Fitting a helical minibinder to an FHA domain

How can a small helical protein grip a surface made mostly of loops, where positive charges and exposed backbone surround a few nonpolar patches? Any polar group it buries must find a partner to replace the water it loses. The target is a pSer/pThr/pTyr-binding forkhead-associated (FHA) protein from Actinomycetota. All structures and outcomes here are computed, not measured.

Target sequence: MTPLDSGEQPPSNVDTTLSLGYPETADTSRPRIGLSPQESALVAALPDGAGILISHQGPAAGSRFLLDTDEVSVGRSEKADILLDDATVSRKHALFSKVAGGYEVRDVGSLNGTYVNLERIERTNLRTGDEVQIGKFRLTYYASIADGAGHS

Starting binder, 90 residues: MSSIEEFKILFKTILALLLKLKSLLKSGKNSEEAREVFEQLQEARNDFQDAFREQPEEIFENEDGDDGGFTEEELENLQDEYDDYADELQ

Structure prediction before any mutation:
């Protein structure tokens, strides 16, 4: 009886690009604030004014959340646009709002607060590379190339 | 001065202030006292947030569930109550 595990290396270049989820450590081989090639491609594909939140570390590493509407809510409630189903997250926790040059984040009365780059905030405009902490989740914001490359 | 003990004190303080605020809002009188209580609540919340930021997992009970920590349900209930009342006093 031969487990399939022992033959686990078919040529990945041929046709077995079954969208395999990545291991929990998929992108921890290097400390970074910059983007991997795959993440750079995602940012390059963003429409003007859009953004993306990427978790680079911790138990949610690899998660990605698109910001492309006027308001994107975050919370533990299933009604949130971004659902962070964890006890450290308030039911209504934070709100990302589209502004000139990208997004702002605002804490909407959460118990545990919202932090950007380790500073507690009520609201602040985001720049590429800013880390937003909501509960135990740490999410790095990336603006579209058009917004992040310069003036709106 | 253990982190769990600090969280327990802060949690109980926040809960007590929320209950007091609920009573003041239900009576509908003395909005000045309600705002003073809300200010105290914000101070307790800030202290809780400072402790939480450093070690968010520490506020919960261990996997055994009995060490004086909090259940996830207790924290969720406190957060929901806080959210319900904080918005009314901005």
């Amino acid at each position: 009886m031969t487990p399939l595990d022992s033959g686990e290396q078919p040529p990945s270049n041929v046709d077995t690009t079954l969208s395999l989820g990545y291991p929990e450590t998929a992108d921890t081989s290097r400390p970074r604030i910059g983007l991997s090639p795959q993440e750079s491609a995602l940012v390059a594909a963003l429409p003007d004014g859009a953004g993306i939140l990427i978790s680079h570390q911790g138990p949610a590493a690899g998660s990605r959340f698109l910001l492309d509407t006027d308001e994107v809510s975050v919370g533990r409630s299933e009604k949130a646009d971004i659902l962070l189903d964890d006890a450290t997250v308030s039911r209504k926790h934070a709100l990302f709002s589209k502004v000139a040059g990208g997004y702002e984040v605002r804490d909407v009365g959460s118990l545990n607060g919202t932090y950007v780059n380790l500073e507690r905030i009520e609201r602040t405009n985001l720049r590429t590379g800013d880390e937003v902490q909501i509960g135990k989740f740490r999410l790095t914001y990336y603006a579209s190339i058009a917004d992040g490359a310069g003036h709106s | 001065m253990s982190s769990i003990e600090e969280f327990k004190i802060l949690f109980k303080t926040i809960l007590a202030l929320l209950l007091k605020l609920k009573s003041l809002l239900k009576s509908g009188k003395n909005s000045e006292e309600a705002r003073e209580v809300f200010e105290q609540l914000q101070e307790a919340r800030n202290d809780f947030q400072d402790a939480f930021r450093e070690q968010p997992e520490e506020i919960f009970e261990n996997e055994d569930g009995d060490d004086g920590g909090f259940t996830e349900e207790e924290l969720e209930n406190l957060q929901d109550e806080y959210d319900d009342y904080a918005d009314e006093l901005q």

The binder meets the target with its second and third helices. Every substitution is in the binder, and each round is compared with the template, the best design so far.

What happens with D50->Y and F52->Q in helix 2? The variant is predicted to bind worse, and cannot be placed reliably on the target. D50 forms a salt bridge with the target's R120, while F52 rests against its T88, N112 and G135. Losing either the charge or the ring could be responsible.

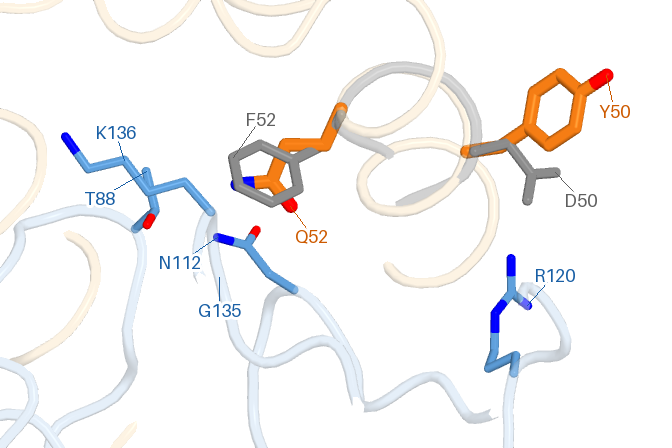
F52->Q and D50->Y overlaid on the template's pose near target T88, N112 and R120, with old side chains gray, new ones orange and target residues blue. The close-ups each come from a single predicted structure, whose polar contacts are dashed; some don't hold up in repeat predictions, and the text doesn't count them.

What do D47->P and F60->Y in helix 2 do alongside D83->Q in helix 3? This design is predicted to bind better and becomes the template. D83 only grazes the target, whereas the longer, neutral Q83 donates or accepts hydrogen bonds at the backbone of target K92 and G109. That is a plausible source of the gain, since P47 and Y60 make only glancing contacts, though no substitution is isolated.

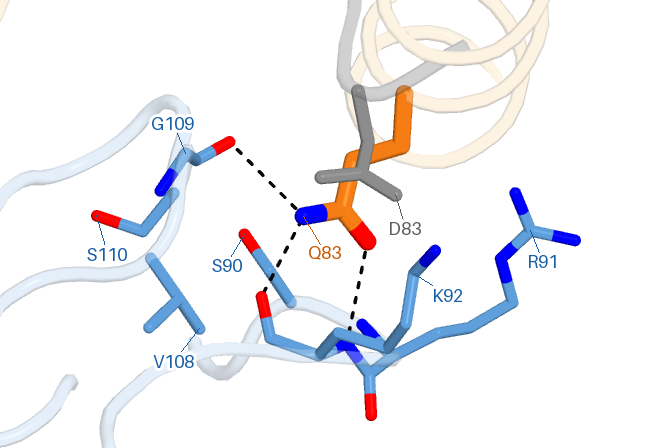
D83->Q beside target R91, K92 and G109.

How do N46->D and P56->M in helix 2 fare? The pair is predicted to bind better, and both are carried forward. D46 adds a salt bridge to the existing contact with target R120. Where proline merely brushes the surface, the longer M56 settles against target T88 and K136. Binder E57 also gains a salt bridge with target R138.

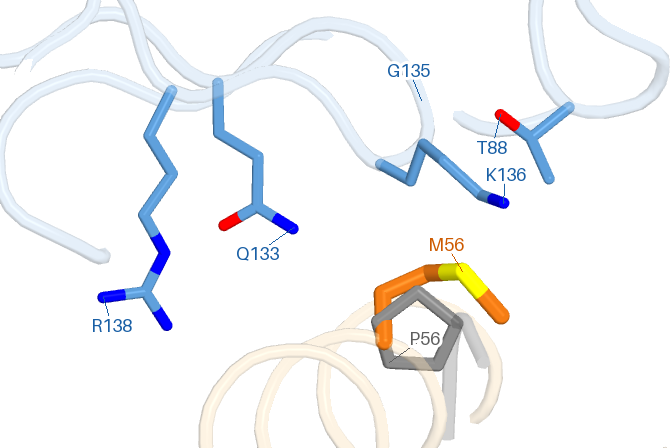
P56->M near target T88, G135 and K136.

What about D46->Q with Q49->E, also in helix 2? Predicted binding is far worse. Q46 lets go of target R120. E49 pairs with that arginine but loses glutamine's hydrogen bonds to the backbone of target L111 and Y115, and binder D50 loses its own salt bridge. The amide at 49, which can both donate and accept, may suit this loop better than a charge.

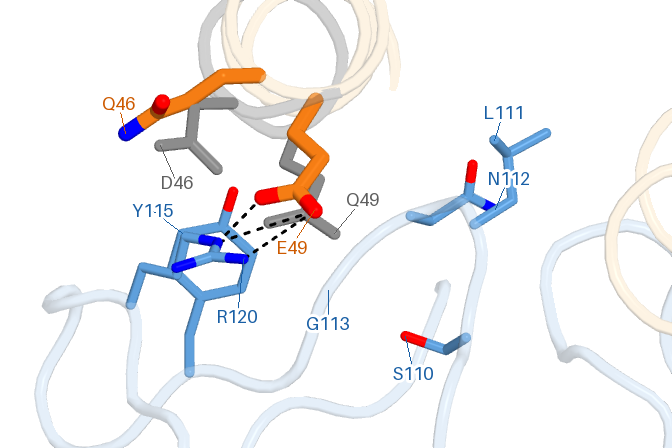
Q49->E and D46->Q near target L111, N112, Y115 and R120.

Where do F52->A, the loop substitution E63->D and Y82->V in helix 3 lead? They give a design predicted to bind far worse, with no dependable placement. E63 has no lasting contact, but F52 covers target T88, N112 and G135, and Y82 lies against target S110 and L111. Shrinking both rings probably removes too much buried surface.

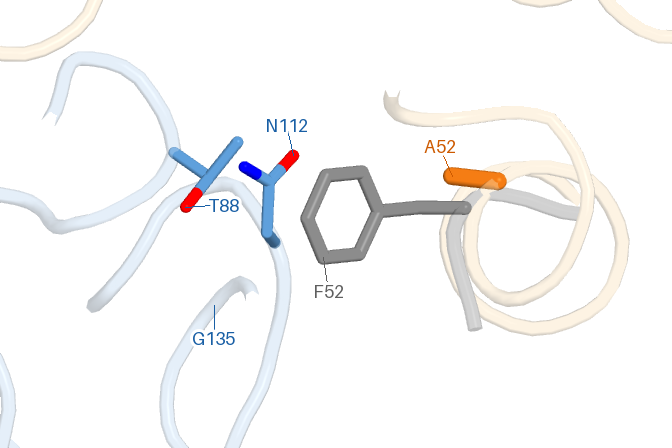
F52->A beside target T88, N112 and G135.

What follows from Y82->L and D87->I in helix 3? Again the variant is predicted to bind far worse, and its position is uncertain. Leucine lacks the flat face that Y82 offers target S110 and L111, and isoleucine cannot replace D87's salt bridge with target K92.

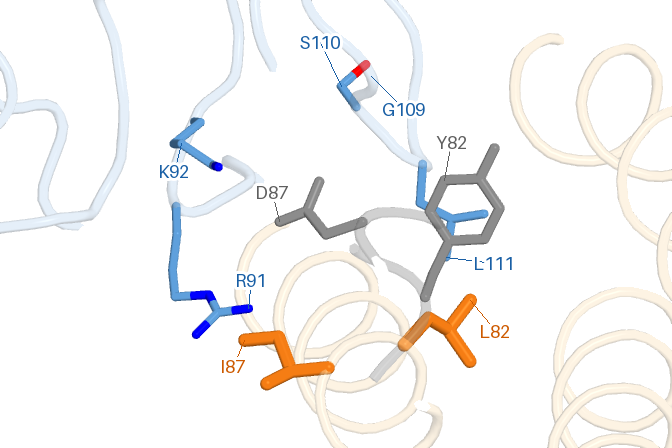
Y82->L and D87->I overlaid on the template's pose near target K92, S110 and L111.

How does the binder respond to E63->L and Q83->K? It is predicted to bind far worse, without settling into a clear pose. Since E63 makes no regular contact, suspicion falls on 83. Lysine gives up the amide that bonds to the target's backbone and would bring a positive charge close to target R91 and K92.

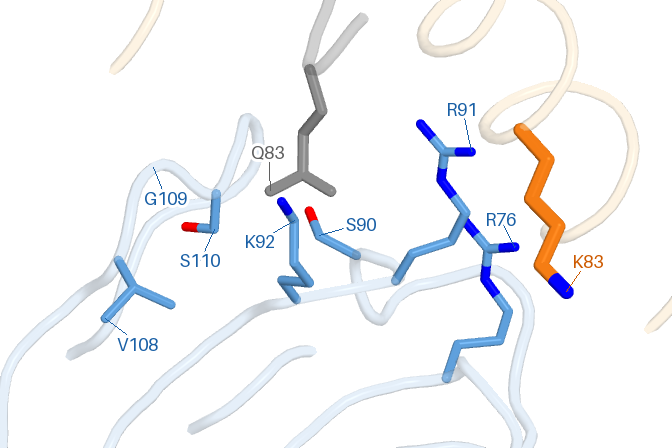
Q83->K overlaid on the template's pose near target R91, K92 and G109.

What comes of R45->F in helix 2 with E72->D and L78->G in helix 3? Binding is predicted to be far worse, and no trustworthy complex emerges. In the template, R45 pairs with target E122, E72 touches target A87, and L78 leans on target L111. Glycine removes that last side chain and tends to loosen helices, but any of the three could contribute.

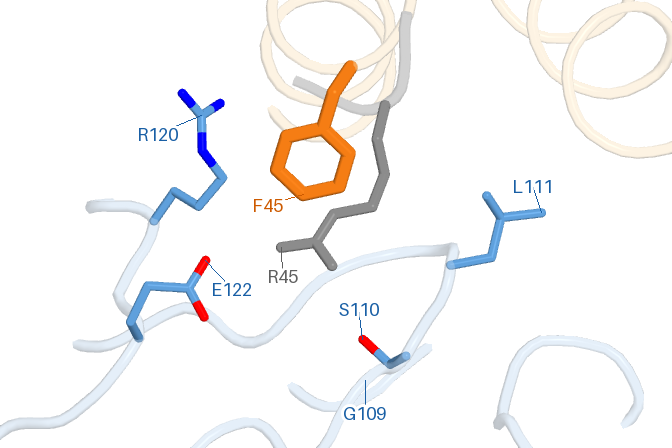
R45->F overlaid on the template's pose near target L111, R120 and E122.

What is the effect of E57->A in helix 2 and Q79->F in helix 3? The result is predicted to bind far worse. Alanine drops the salt bridge with target R138. Q79 hydrogen-bonds to target A87, S90 and N112, whereas F79 lies against target G109, S110 and L111. Binder I14 and L78 lose touch with L111, which suggests that the ring crowds them.

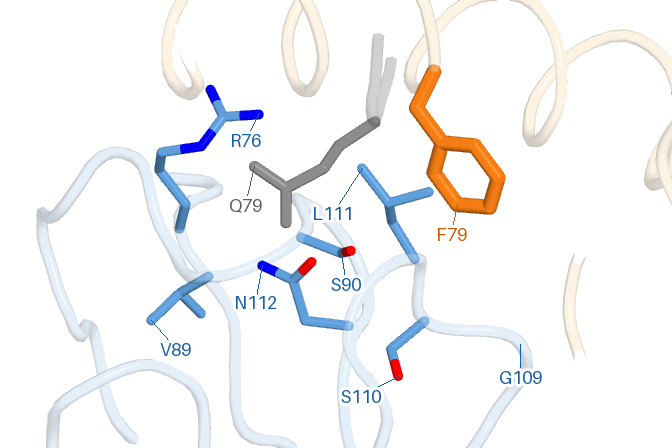
Q79->F among target S90, G109, S110, L111 and N112.

And R45->S with D80->N in helix 3? This pair is also predicted to bind far worse. S45 loses the salt bridge with target E122 and only skims target L111. D80 bridges target R76 and R91, and N80 keeps hydrogen bonds to both but lacks the charge. A site between two arginines probably favors an acid, although the loss at 45 clouds the comparison.

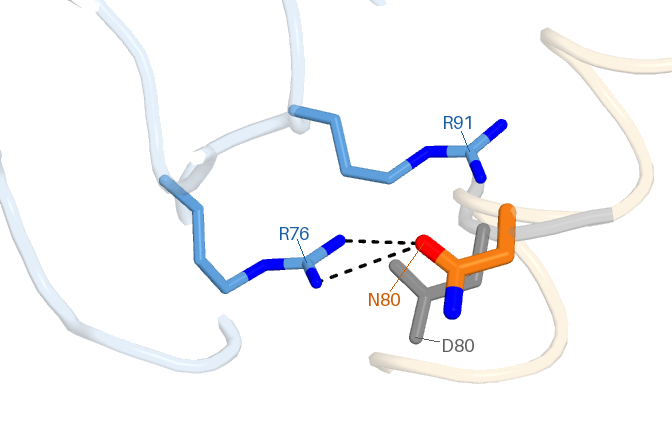
D80->N with target R76 and R91.

How do I14->M in helix 1, L78->V and Q79->M work together? The combination is predicted to bind far worse. M14 keeps contact with target L111, but the shorter V78 hardly reaches it. M79 exchanges glutamine's hydrogen bonds for contact with target T88, V89, L111 and N112, perhaps covering polar groups without satisfying them.

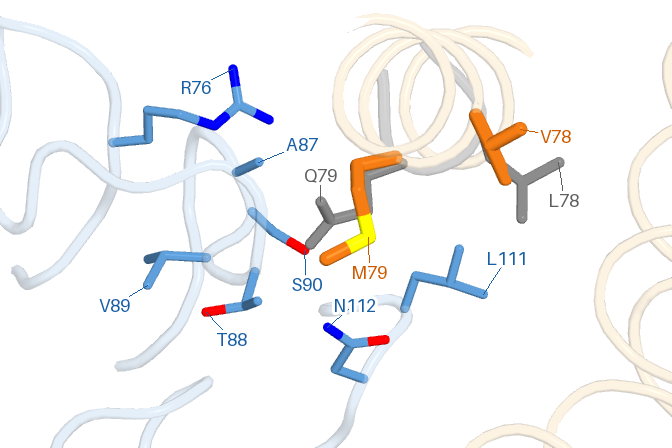
Q79->M and L78->V near target T88, V89, L111 and N112.

What happens with D46->L, L75->M in helix 3 and Q79->V? This design is predicted to bind far better and takes over as the template. L46 gives up the salt bridge but still lies along target R120, and M75 keeps leucine's contacts with target A87 and T88. V79 loses glutamine's hydrogen bonds and sits against target S90 and L111, while binder D50 gains a hydrogen bond to target Y115. Compact valine may fit where phenylalanine and methionine are too bulky, but the credit belongs to the three substitutions together.

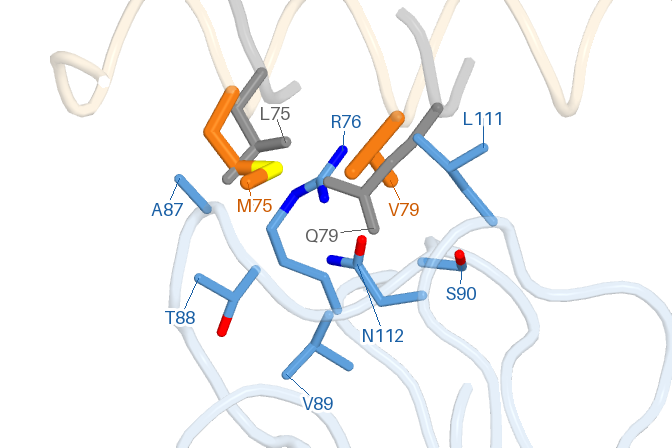
Q79->V and L75->M near target A87, T88, S90 and L111.

What do F48->Y in helix 2 and A86->H in helix 3 bring? Predicted binding is about the same, so the template stays. Y48 keeps the ring against target L111 and adds a hydrogen bond to target N112, while H86 newly reaches target G109. The bond may only repay the cost of taking the hydroxyl out of water.

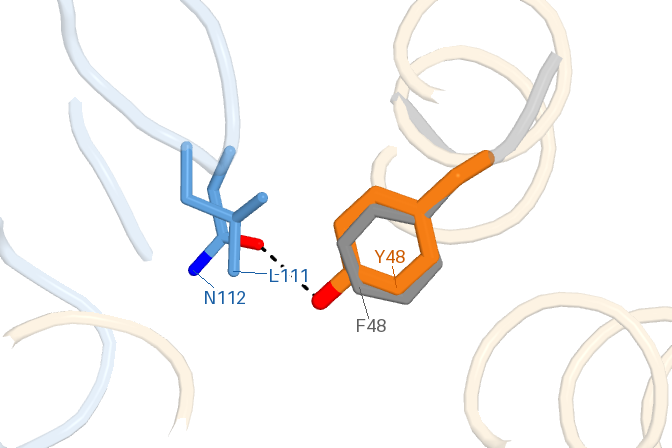
F48->Y beside target L111 and N112.

What if F48->Y comes with E57->Q and E61->A, both in helix 2? The variant is predicted to bind about as well as the template. Y48 again bonds to target N112, Q57 loses the salt bridge with target R138, and position 61 has no regular contact before or after.

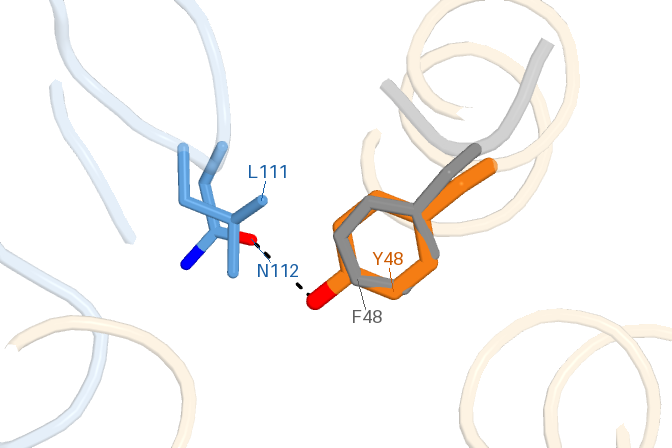
F48->Y with target L111 and N112.

And with just F48->Y and E61->A? Predicted binding is essentially unchanged, and neither is kept. Y48 makes the same contacts and A61 stays clear. Because keeping E57 makes no evident difference, its salt bridge appears dispensable.

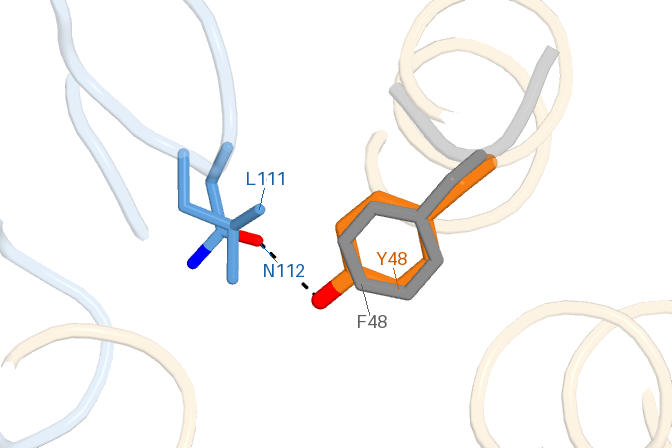
F48->Y near target L111 and N112.

How do I14->V and K20->E in helix 1 fare with E72->P? The design is predicted to bind worse. Position 14 grazes target L111 either way, and 20 stays out of contact. P72 removes a negative charge near target D86 and just brushes target A87. These contacts do not explain the decline.

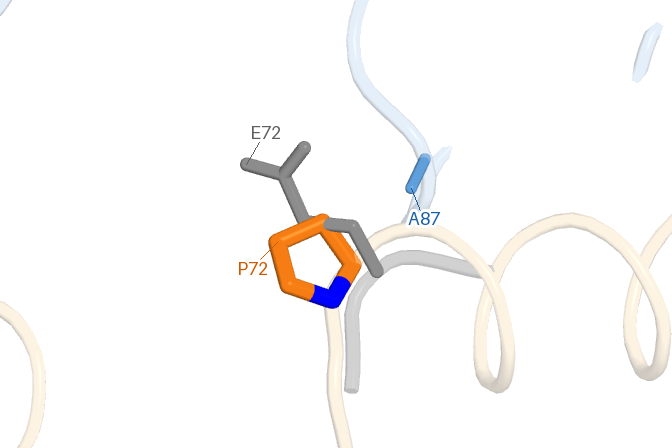
E72->P beside target A87.

What about L46->F and Y82->M? The pair is predicted to bind far worse, with no credible placement. Phenylalanine adds bulk where L46 meets target R120, and methionine removes the ring against target S110 and L111. Valine, leucine and methionine at 82 all accompany a lost pose, which points to the tyrosine, though it is never changed alone.

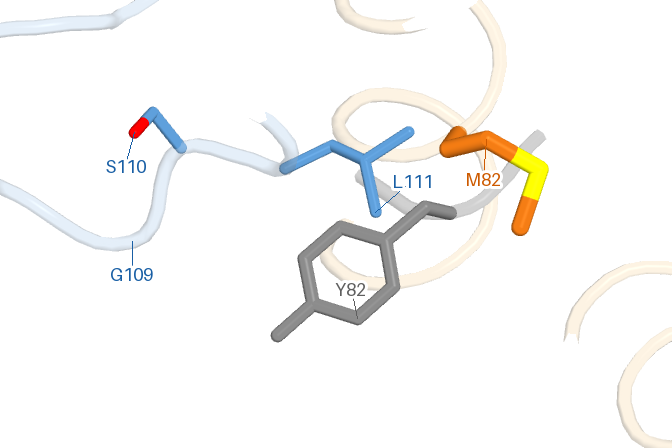
Y82->M overlaid on the template's pose near target G109, S110 and L111.

What does T13->E in helix 1 do together with F48->Y and A86->H? The variant is predicted to bind much like the template, which is retained. Position 13 makes no lasting contact as either residue, while Y48 and H86 again reach target N112 and G109, respectively.

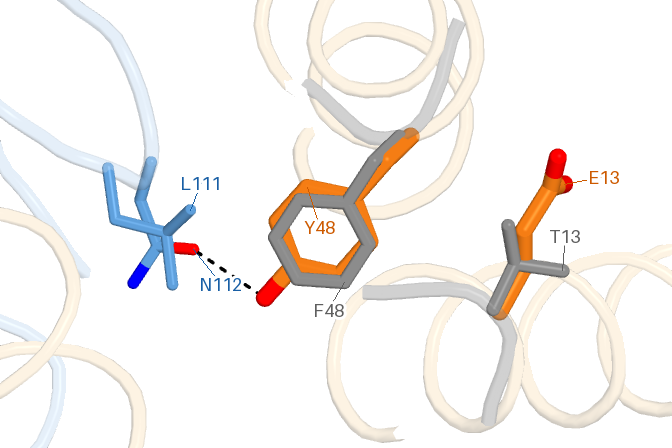
F48->Y and T13->E, shown with target L111 and N112.

The best design overall comes from the round with D46->L, L75->M and Q79->V. It has a confidently modelled interface and is predicted to bind far better than the start, from which it differs by N46->L, D47->P, P56->M, F60->Y, L75->M, Q79->V and D83->Q.

Final sequence: MSSIEEFKILFKTILALLLKLKSLLKSGKNSEEAREVFEQLQEARLPFQDAFREQMEEIYENEDGDDGGFTEEEMENLVDEYQDYADELQ

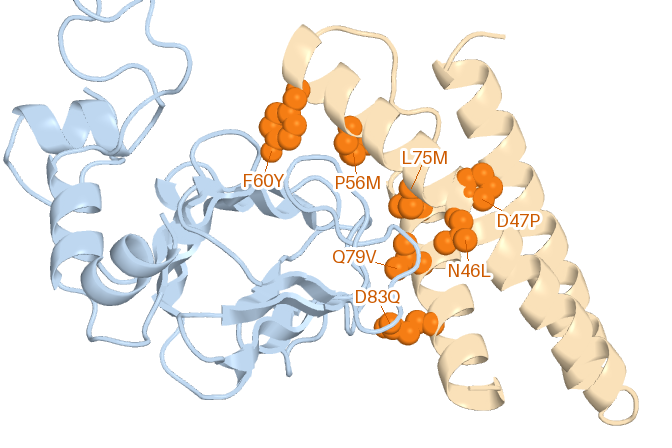
The whole final complex, with the target pale blue, the binder pale orange and side chains that differ from the start as orange spheres.

So what does this target want? The predictions favor a nonpolar collar around the target's L111, built from binder F48, L78, a compact V79 and an aromatic Y82. Binder F52 and M75 cover target T88, and M56 meets target K136. Amides at binder 49 and 83 suit the exposed loop backbone. Acids at binder 50, 76, 80, 84 and 87 answer target R120, R76, R91 and K92, while binder R45 pairs with target D107 and leucine serves at 46.

Although these substitutions all come in groups, the predictions argue against removing the rings at 52 and 82, shortening 45 or 78, putting a large nonpolar residue at 79, neutralizing 80, or placing a charge at 49 or 83. Extra contacts from Y48 and H86 bring no predicted gain.